Researcher: What surface does this nanobody cover on its target, a DUF2695 domain-containing protein from Acidobacteriaceae?

Target: MAKDFDFDQFVEDIAPDVMAVLERQNFFSQLETEIYPTGKMEESRCIHDFSVSLRLLTNLGHDKDAQEDVLSVLRSKGGFCDCEAVLNAAPESEVRKAYWMAEHAKLQIKSS

Starting nanobody: EVQLVESGGGLVQAGGSLRLSCVASGITDGLYAAAWYRQPPGNERDWVATIASRRLYYADSVKGRFTVSRDNAKNTLYLQMNSLEPEDTATYYCWDYRRDIWGQGTLVTVSS

This is the structural model for those sequences.
Amino acid sequence: MAKDFDFDQFVEDIAPDVMAVLERQNFFSQLETEIYPTGKMEESRCIHDFSVSLRLLTNLGHDKDAQEDVLSVLRSKGGFCDCEAVLNAAPESEVRKAYWMAEHAKLQIKSS
Amino acid sequence: EVQLVESGGGLVQAGGSLRLSCVASGITDGLYAAAWYRQPPGNERDWVATIASRRLYYADSVKGRFTVSRDNAKNTLYLQMNSLEPEDTATYYCWDYRRDIWGQGTLVTVSS
Repeated sequence: MAKDFDFDQFVEDIAPDVMAVLERQNFFSQLETEIYPTGKMEESRCIHDFSVSLRLLTNLGHDKDAQEDVLSVLRSKGGFCDCEAVLNAAPESEVRKAYWMAEHAKLQIKSS
Repeated sequence: EVQLVESGGGLVQAGGSLRLSCVASGITDGLYAAAWYRQPPGNERDWVATIASRRLYYADSVKGRFTVSRDNAKNTLYLQMNSLEPEDTATYYCWDYRRDIWGQGTLVTVSS
């Protein structure tokens, strides 16, 4: 520990600032709209990479290092592609909320 | 195939200076997070310095004497070593966090 650079700790240290910038820029909302244009989880446009995230980050003015900061933070939160960034790394997601509400409705059908 | 090659090691008198280079071949996206380590004769490999997203980190033993930098146009990581002491004698290795690869090392010998 004290003899080695801790990259995981580095990512944890930068994550709050990285996430704050992304929230101010509406990054997750824009990503979700592109990946889930119908709002349905089963209709994902993700191709199992970060191609949409990187394009959005470029358009939002992030240089290469800032883009890698973002990807490192997304991975630390369980986002290893565009769809996982929405479902696992985003603080809030309309698609994720809609899925959970539908599952709750199914549980209301149990016998009474 | 990605390879890291260190150079610039040699014999130098105490108080002297030396600049090490680590050239990365086979990459197209530059070095985001890379580090220098050193292995003194008969000892474990110790962390020296890291550059991650333009942030610089140093082991306490080298702070103020060593400077890490990079030139992404050349895919090269540098270590500028000033005020060298015999205790700095070691084989110096560069390491790329993203790819988890090491160079072959370059020997630095600091004589009194």

Modeller: It covers an aromatic patch, the target's Phe5, Phe7 and Phe10, and an acidic stretch that includes Asp65, Glu68 and Asp69 on a helix. Numbering is sequential along each chain, with no antibody scheme. Every structure and outcome here is predicted, and none comes from measurement.

Researcher: The binder's Tyr97, in CDR3, rests against the target's Phe7. True or false: Tyr97→Gln would cost some binding.

Modeller: False; it is predicted to gain binding. Gln97 still meets Phe7, and the binder's framework Tyr37 now hydrogen-bonds to the target's Asp4 and the Phe5 backbone. The slimmer side chain may let that edge settle closer. This becomes the best design so far.

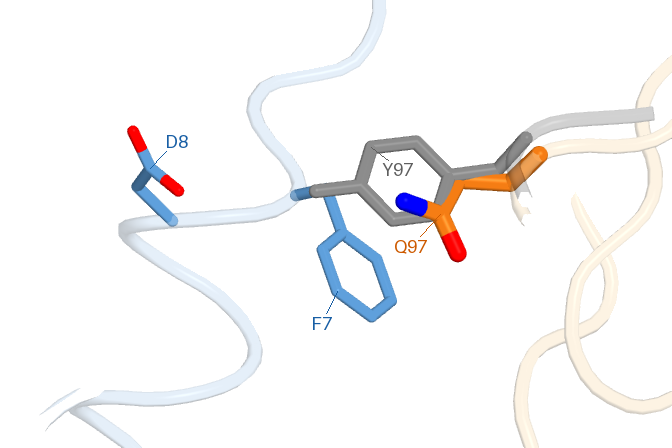
Tyr97→Gln near the target's Phe7 and Asp8, with the old side chain gray, the new one orange and target residues blue. In every panel, a dashed line is a polar contact in that particular model; the description keeps to bonds found in a majority of the models.

Researcher: The binder's Thr50, in CDR2, touches the target's Phe5. Does Thr50→Phe weaken the interaction?

Modeller: Yes, the predicted interaction is far weaker. The ring reaches the target's Phe5, Phe7 and Phe10, but the binder's Tyr32 and Ala33 lose Phe7, and its Ser53 loses a hydrogen bond to the target's Asp69. The bulk seems to displace its neighbours.

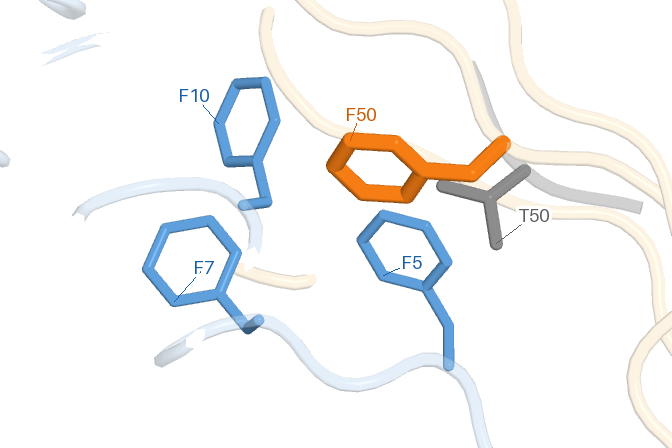
Thr50→Phe with the target's Phe5, Phe7 and Phe10.

Researcher: Take Thr50→Phe together with Ser53→Asn and Arg98→Lys. The binder's Ser53 hydrogen-bonds to the target's Asp69, and its Arg98 pairs with Glu68. Is this mutant predicted to bind more strongly?

Modeller: Yes, it appears to. Phe50 spans the target's aromatic patch, Asn53 lies against Asp65 and bonds to Asp69, and Lys98 keeps the Glu68 salt bridge. The longer asparagine may preserve a bond that serine loses beside the ring, though this mutant cannot separate its effect from the lysine's. All three changes join the best design so far.

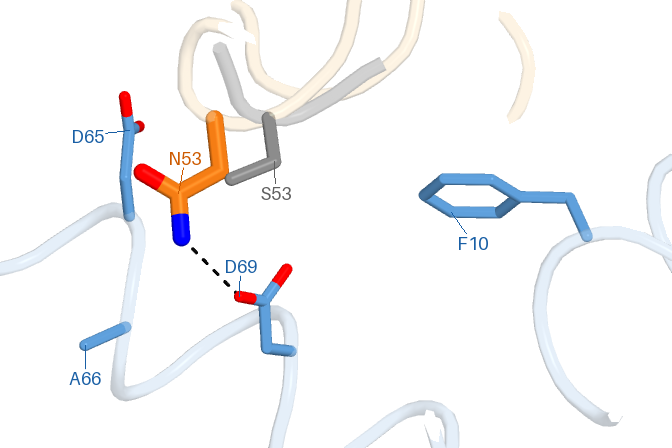
Ser53→Asn with the target's Phe10, Asp65, Ala66 and Asp69.

Researcher: The binder's Tyr32, in CDR1, and Asn53 both hydrogen-bond to the target's Asp69, while its Arg55 forms a salt bridge there and touches Phe10 and Ile14. Before I order Tyr32→Asn, Asn53→Arg and Arg55→Leu together, do they hurt binding?

Modeller: Yes, predicted binding suffers badly, and no reliable arrangement emerges. Disturbing so many partners of Asp69 is a plausible cause, but no single change can be blamed.

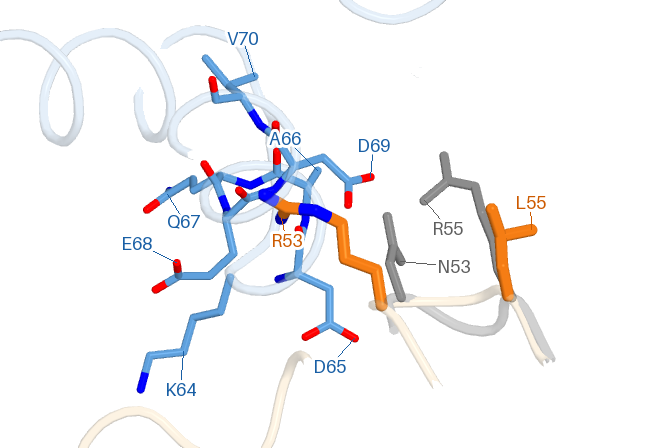
Arg55→Leu and Asn53→Arg, overlaid on the earlier pose, near the target's Asp65, Glu68 and Asp69.

Researcher: Besides that hydrogen bond, the binder's Tyr32 lies across the target's Asp65, Glu68 and Asp69. True or false: Tyr32→His would cost some binding.

Modeller: True, binding is predicted to drop. His32 hydrogen-bonds to Asp65 and Asp69 but no longer lies against Asp69. The larger ring's coverage may matter more than added polar bonding.

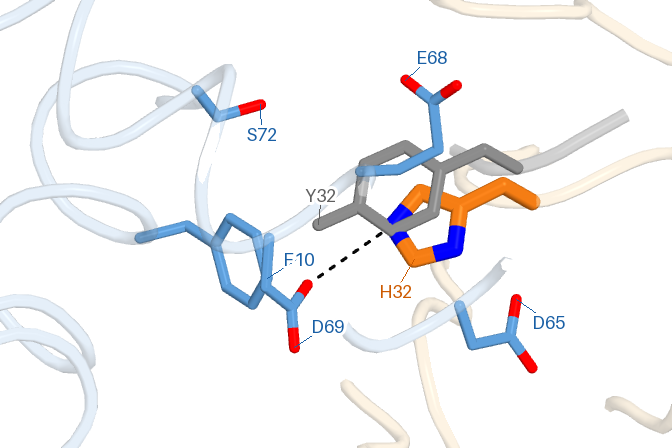
Tyr32→His with the target's Asp65, Glu68 and Asp69.

Researcher: The binder's Asp29 has no steady contact, its Asn53 bonds to the target's Asp69, and its Tyr57 covers Phe5 and Phe10. Does combining Asp29→Ser, Asn53→Thr and Tyr57→Arg weaken the interaction?

Modeller: Yes, severely in the prediction, leaving the placement uncertain. Threonine may be too short for Asp69, and arginine puts a charge beside aromatic rings, but their effects cannot be separated.

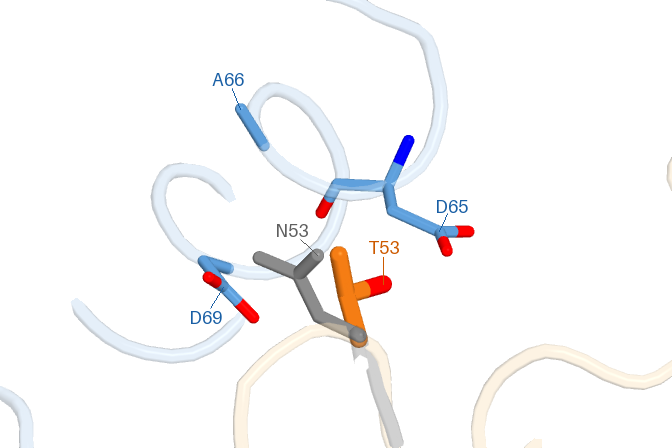
Asn53→Thr, overlaid on the earlier pose, near the target's Asp65, Ala66 and Asp69.

Researcher: Consider Ala33→Ile, Asn53→Ser and Gln97→Tyr. The binder's Ala33 grazes the target's Phe7, Gln97 rests on it, and Asn53 meets Asp65 and Asp69. Is the mutant predicted to bind more strongly?

Modeller: No, it appears to bind far more weakly, with no dependable binding geometry. Larger side chains might crowd Phe7 while serine loosens the hold on Asp69.

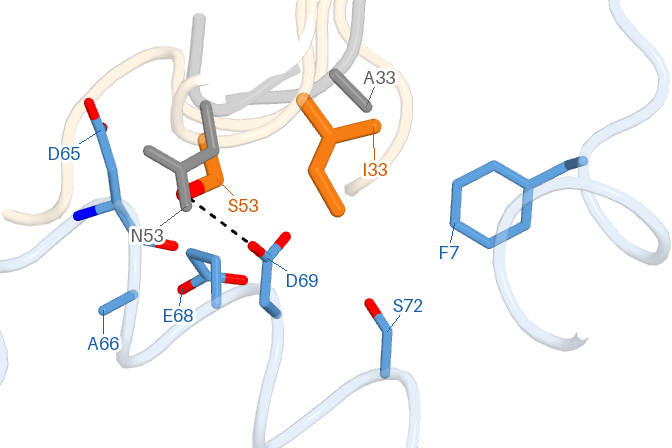
Asn53→Ser and Ala33→Ile near the target's Phe7, Asp65 and Asp69.

Researcher: The binder's Arg54, in CDR2, forms a salt bridge with the target's Asp63. Before Arg54→Lys goes on the order sheet, does it hurt binding?

Modeller: No, it is predicted to be essentially neutral. Lys54 finds no steady partner, while the binder's Asp46 pairs with the target's Lys3 and its Tyr37 bonds to Asp4. The Asp63 bridge seems dispensable or offset by these gains. Arg54 stays.

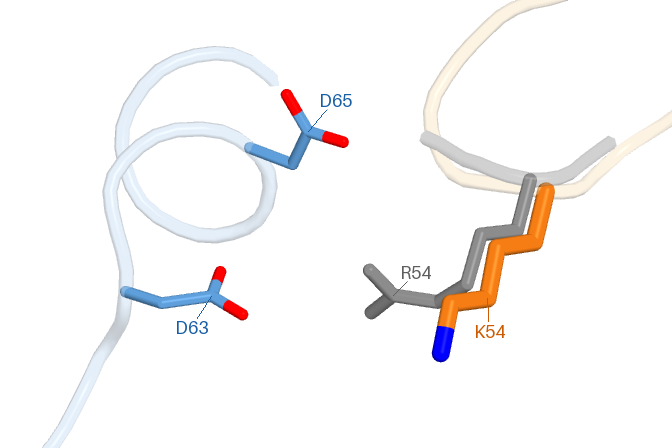
Arg54→Lys with the target's Asp63 and Asp65.

Researcher: The binder's Asp29, in CDR1, holds no steady target contact. True or false: Asp29→Trp would cost some binding.

Modeller: True, a large loss is predicted, and the binder has no clear placement. The contacts don't explain it; tryptophan might disturb the loop's shape.

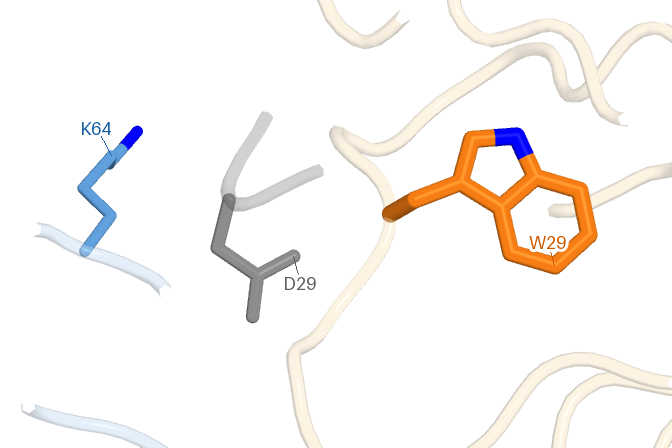
Asp29→Trp, overlaid on the earlier pose, near the target's Lys64.

Researcher: The binder's Tyr57, in CDR2, sits against the target's Phe5 and Phe10. Does Tyr57→Leu weaken the interaction?

Modeller: No, the modelled interaction is essentially unaffected. Leu57 keeps Phe5 and gives up Phe10, and the binder's Tyr37 bonds to the target's Asp4. A hydrophobic contact with Phe5 seems sufficient here. With no clear gain, Tyr57 stays.

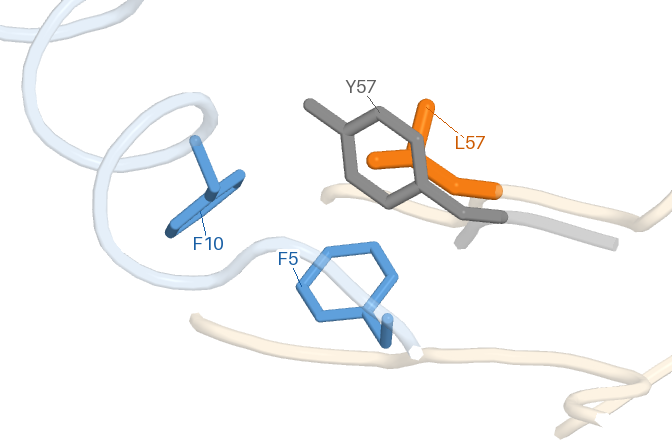
Tyr57→Leu with the target's Phe5 and Phe10.

Researcher: The binder's Leu31, in CDR1, only brushes the target's Asp65. Is Leu31→Arg predicted to bind more strongly?

Modeller: No, it appears to bind much more weakly, and no trustworthy complex emerges. A positive charge looks attractive near an acidic helix, but leucine may support the loop, or arginine may not fit. Such a faint contact cannot settle it.

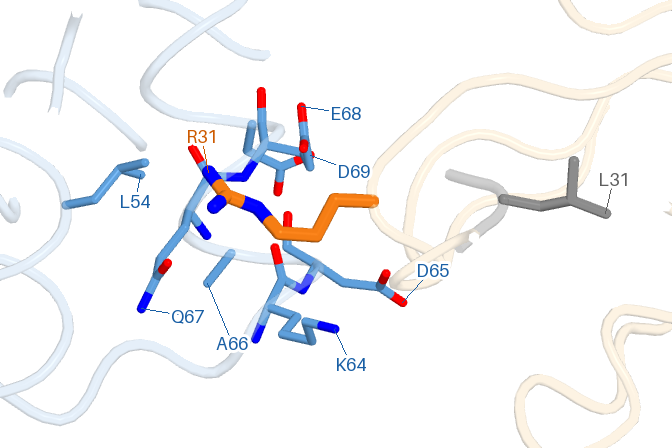
Leu31→Arg, overlaid on the earlier pose, near the target's Lys64, Asp65 and Glu68.

Researcher: The binder's Tyr32 spans the target's Asp65, Glu68 and Asp69. Before I order Tyr32→Lys, does it hurt binding?

Modeller: Yes, predicted binding suffers heavily, and the docking becomes uncertain. Taken with the milder loss for histidine, this suggests that the site wants a broad ring that can hydrogen-bond, which opposite charge alone cannot replace.

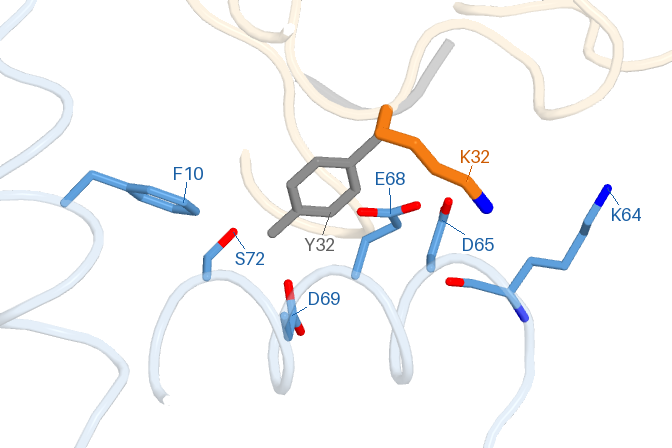
Tyr32→Lys, overlaid on the earlier pose, near the target's Asp65, Glu68 and Asp69.

Researcher: Back to the binder's Tyr57, against the target's Phe5 and Phe10. True or false: Tyr57→Asp would cost some binding.

Modeller: True, the prediction shows a loss. Asp57 keeps only Phe5, just as leucine does, so losing Phe10 is unlikely to be the whole reason. A carboxylate beside a hydrophobic ring probably pays for shedding its water.

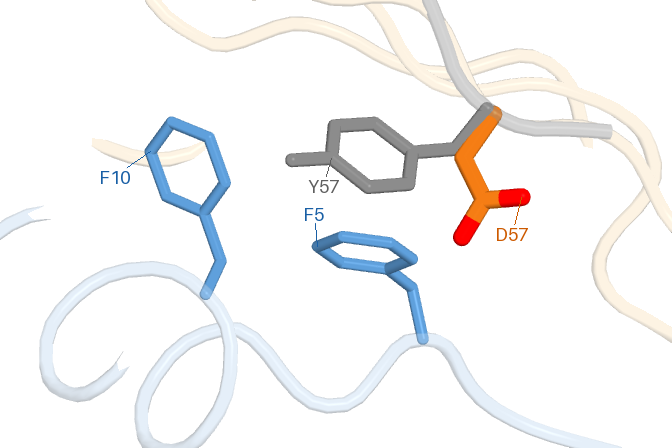
Tyr57→Asp with the target's Phe5 and Phe10.

Researcher: The binder's Phe50 touches the target's Phe5, Phe7 and Phe10, its Ala52 touches Phe10, and its Gln97 touches Phe7. Does combining Phe50→Thr, Ala52→Gly and Gln97→Tyr weaken the interaction?

Modeller: Yes, greatly in the prediction, with no credible fit. The smaller residues may leave a hollow over the aromatic patch. Yet the starting design docks with Thr50 and Tyr97, so the setting probably matters, and no one change is isolated.

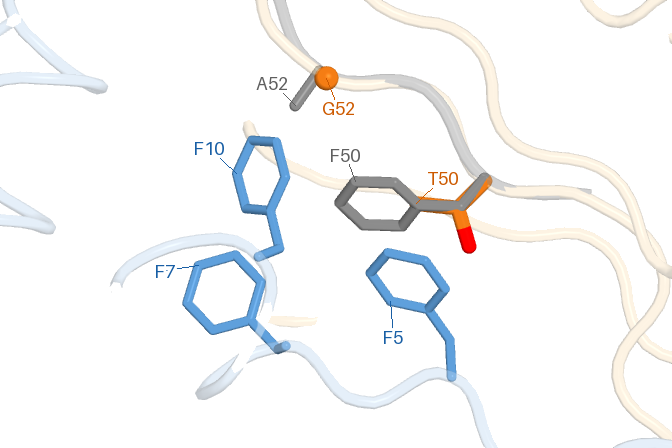
Phe50→Thr and Ala52→Gly, overlaid on the earlier pose, with the target's Phe5, Phe7 and Phe10.

Researcher: Take Tyr32→Ser, Tyr57→Phe and Gln97→Ala. The binder's Tyr32 covers the target's acidic helix, Tyr57 meets Phe5 and Phe10, and Gln97 meets Phe7. Is this mutant predicted to bind more strongly?

Modeller: No, it appears far weaker, and its position on the target is unresolved. Losing the Tyr32 ring is a likely contributor, given the single changes there, but the other two may share the cost.

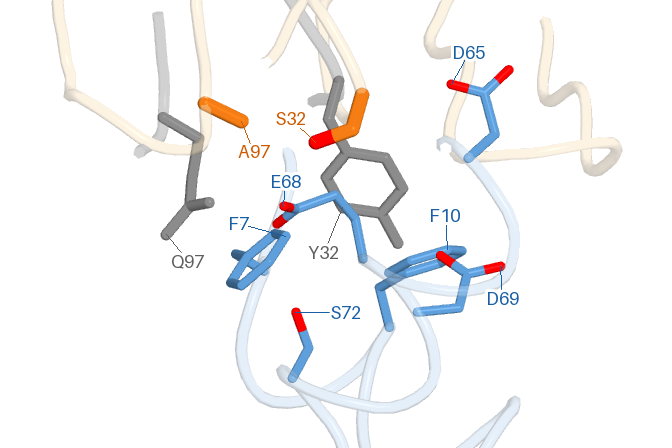
Tyr32→Ser and Gln97→Ala near the target's Phe7, Asp65, Glu68 and Asp69.

Researcher: The binder's Ala34, in CDR1, makes no steady contact with the target. Before I order Ala34→Val, does it hurt binding?

Modeller: No, it is actually predicted to help. Val34 has no steady target contact either, but the neighbouring Ala33 now rests firmly on the target's Phe7. Valine may fill space within the nanobody and steady the loop. It joins the best design so far.

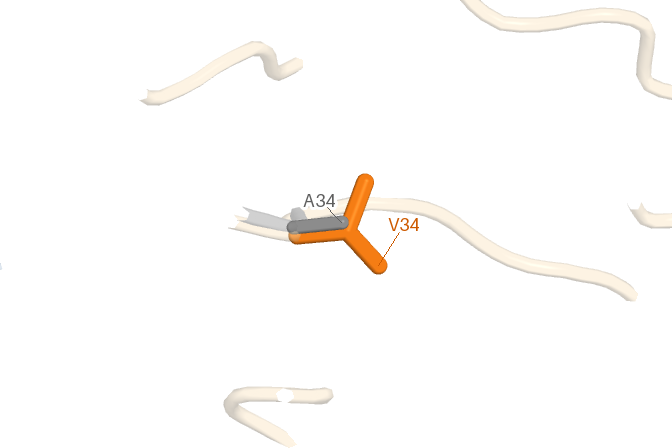
Ala34→Val, with no target residue close enough to be drawn.

Researcher: The binder's Arg55, in CDR2, lies along the target's Phe10 and Ile14 and pairs with Asp69. True or false: Arg55→Met would cost some binding.

Modeller: True, the predicted loss is large, and no convincing complex forms. Methionine offers a long hydrophobic chain but no charge, which suggests that the Asp69 salt bridge is important.

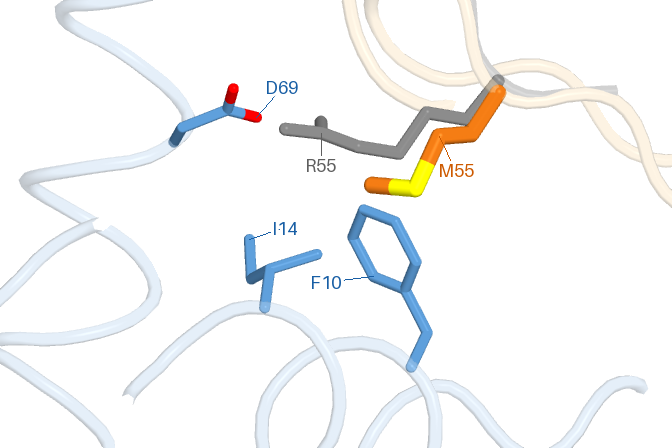
Arg55→Met with the target's Phe10, Ile14 and Asp69.

Researcher: The binder's Asn53 touches the target's Asp65 and hydrogen-bonds to Asp69. Does Asn53→Ser by itself weaken the interaction?

Modeller: Yes, it weakens the predicted interaction. Ser53 keeps Asp65 but loses Asp69. Serine makes that bond in the starting design, so it probably falls short once Phe50 is present, which fits the loss from Thr50→Phe alone.

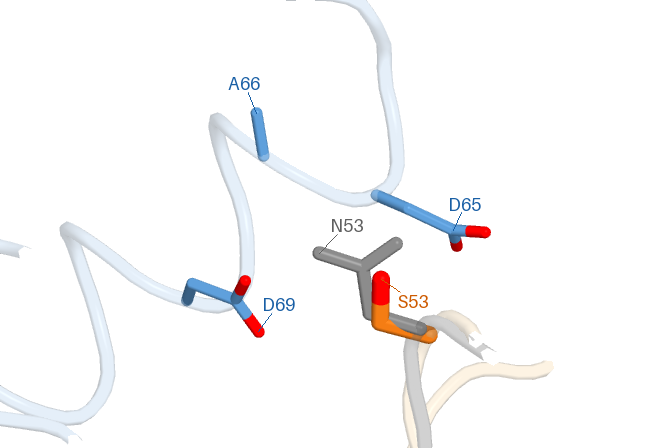
Asn53→Ser with the target's Asp65, Ala66 and Asp69.

Researcher: Which design comes out best overall?

Modeller: The one carrying Ala34→Val, Thr50→Phe, Ser53→Asn, Tyr97→Gln and Arg98→Lys. It is predicted to bind far better than the start, with a confidently modelled interface.

Final nanobody: EVQLVESGGGLVQAGGSLRLSCVASGITDGLYAVAWYRQPPGNERDWVAFIANRRLYYADSVKGRFTVSRDNAKNTLYLQMNSLEPEDTATYYCWDQKRDIWGQGTLVTVSS

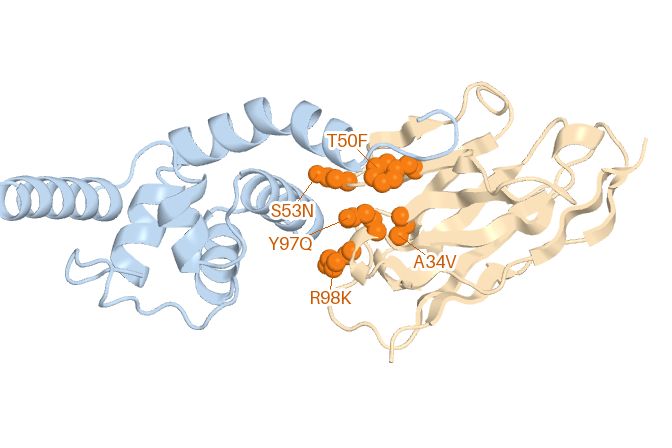
The final complex, with the target pale blue, the binder pale orange and side chains that differ from the start as orange spheres.

Researcher: What does this target want from a binder?

Modeller: Over the target's aromatic patch, the predictions favor the binder's Phe50, provided it has suitable company such as Asn53 with Lys98. They also favor a hydrophobic residue at binder position 57, glutamine over tyrosine at 97, and valine at 34 behind the contact surface. The binder's framework Tyr37 and Trp47 hold the target's Asp4 and Phe5.

On the acidic helix, they favor surrounding the target's Asp69 with the binder's Tyr32 ring, Asn53 amide and Arg55 charge. The binder's Arg70 and Lys98 pair with the target's Asp65 and Glu68, while its Arg54 seems less important.

In the binder, they argue against replacing Tyr32, removing the charge at 55, shortening Asn53 beside Phe50, or putting aspartate at 57. They also disfavor tryptophan at 29 and arginine at 31, so neither a lack of contacts nor a nearby opposite charge makes a position safe to change.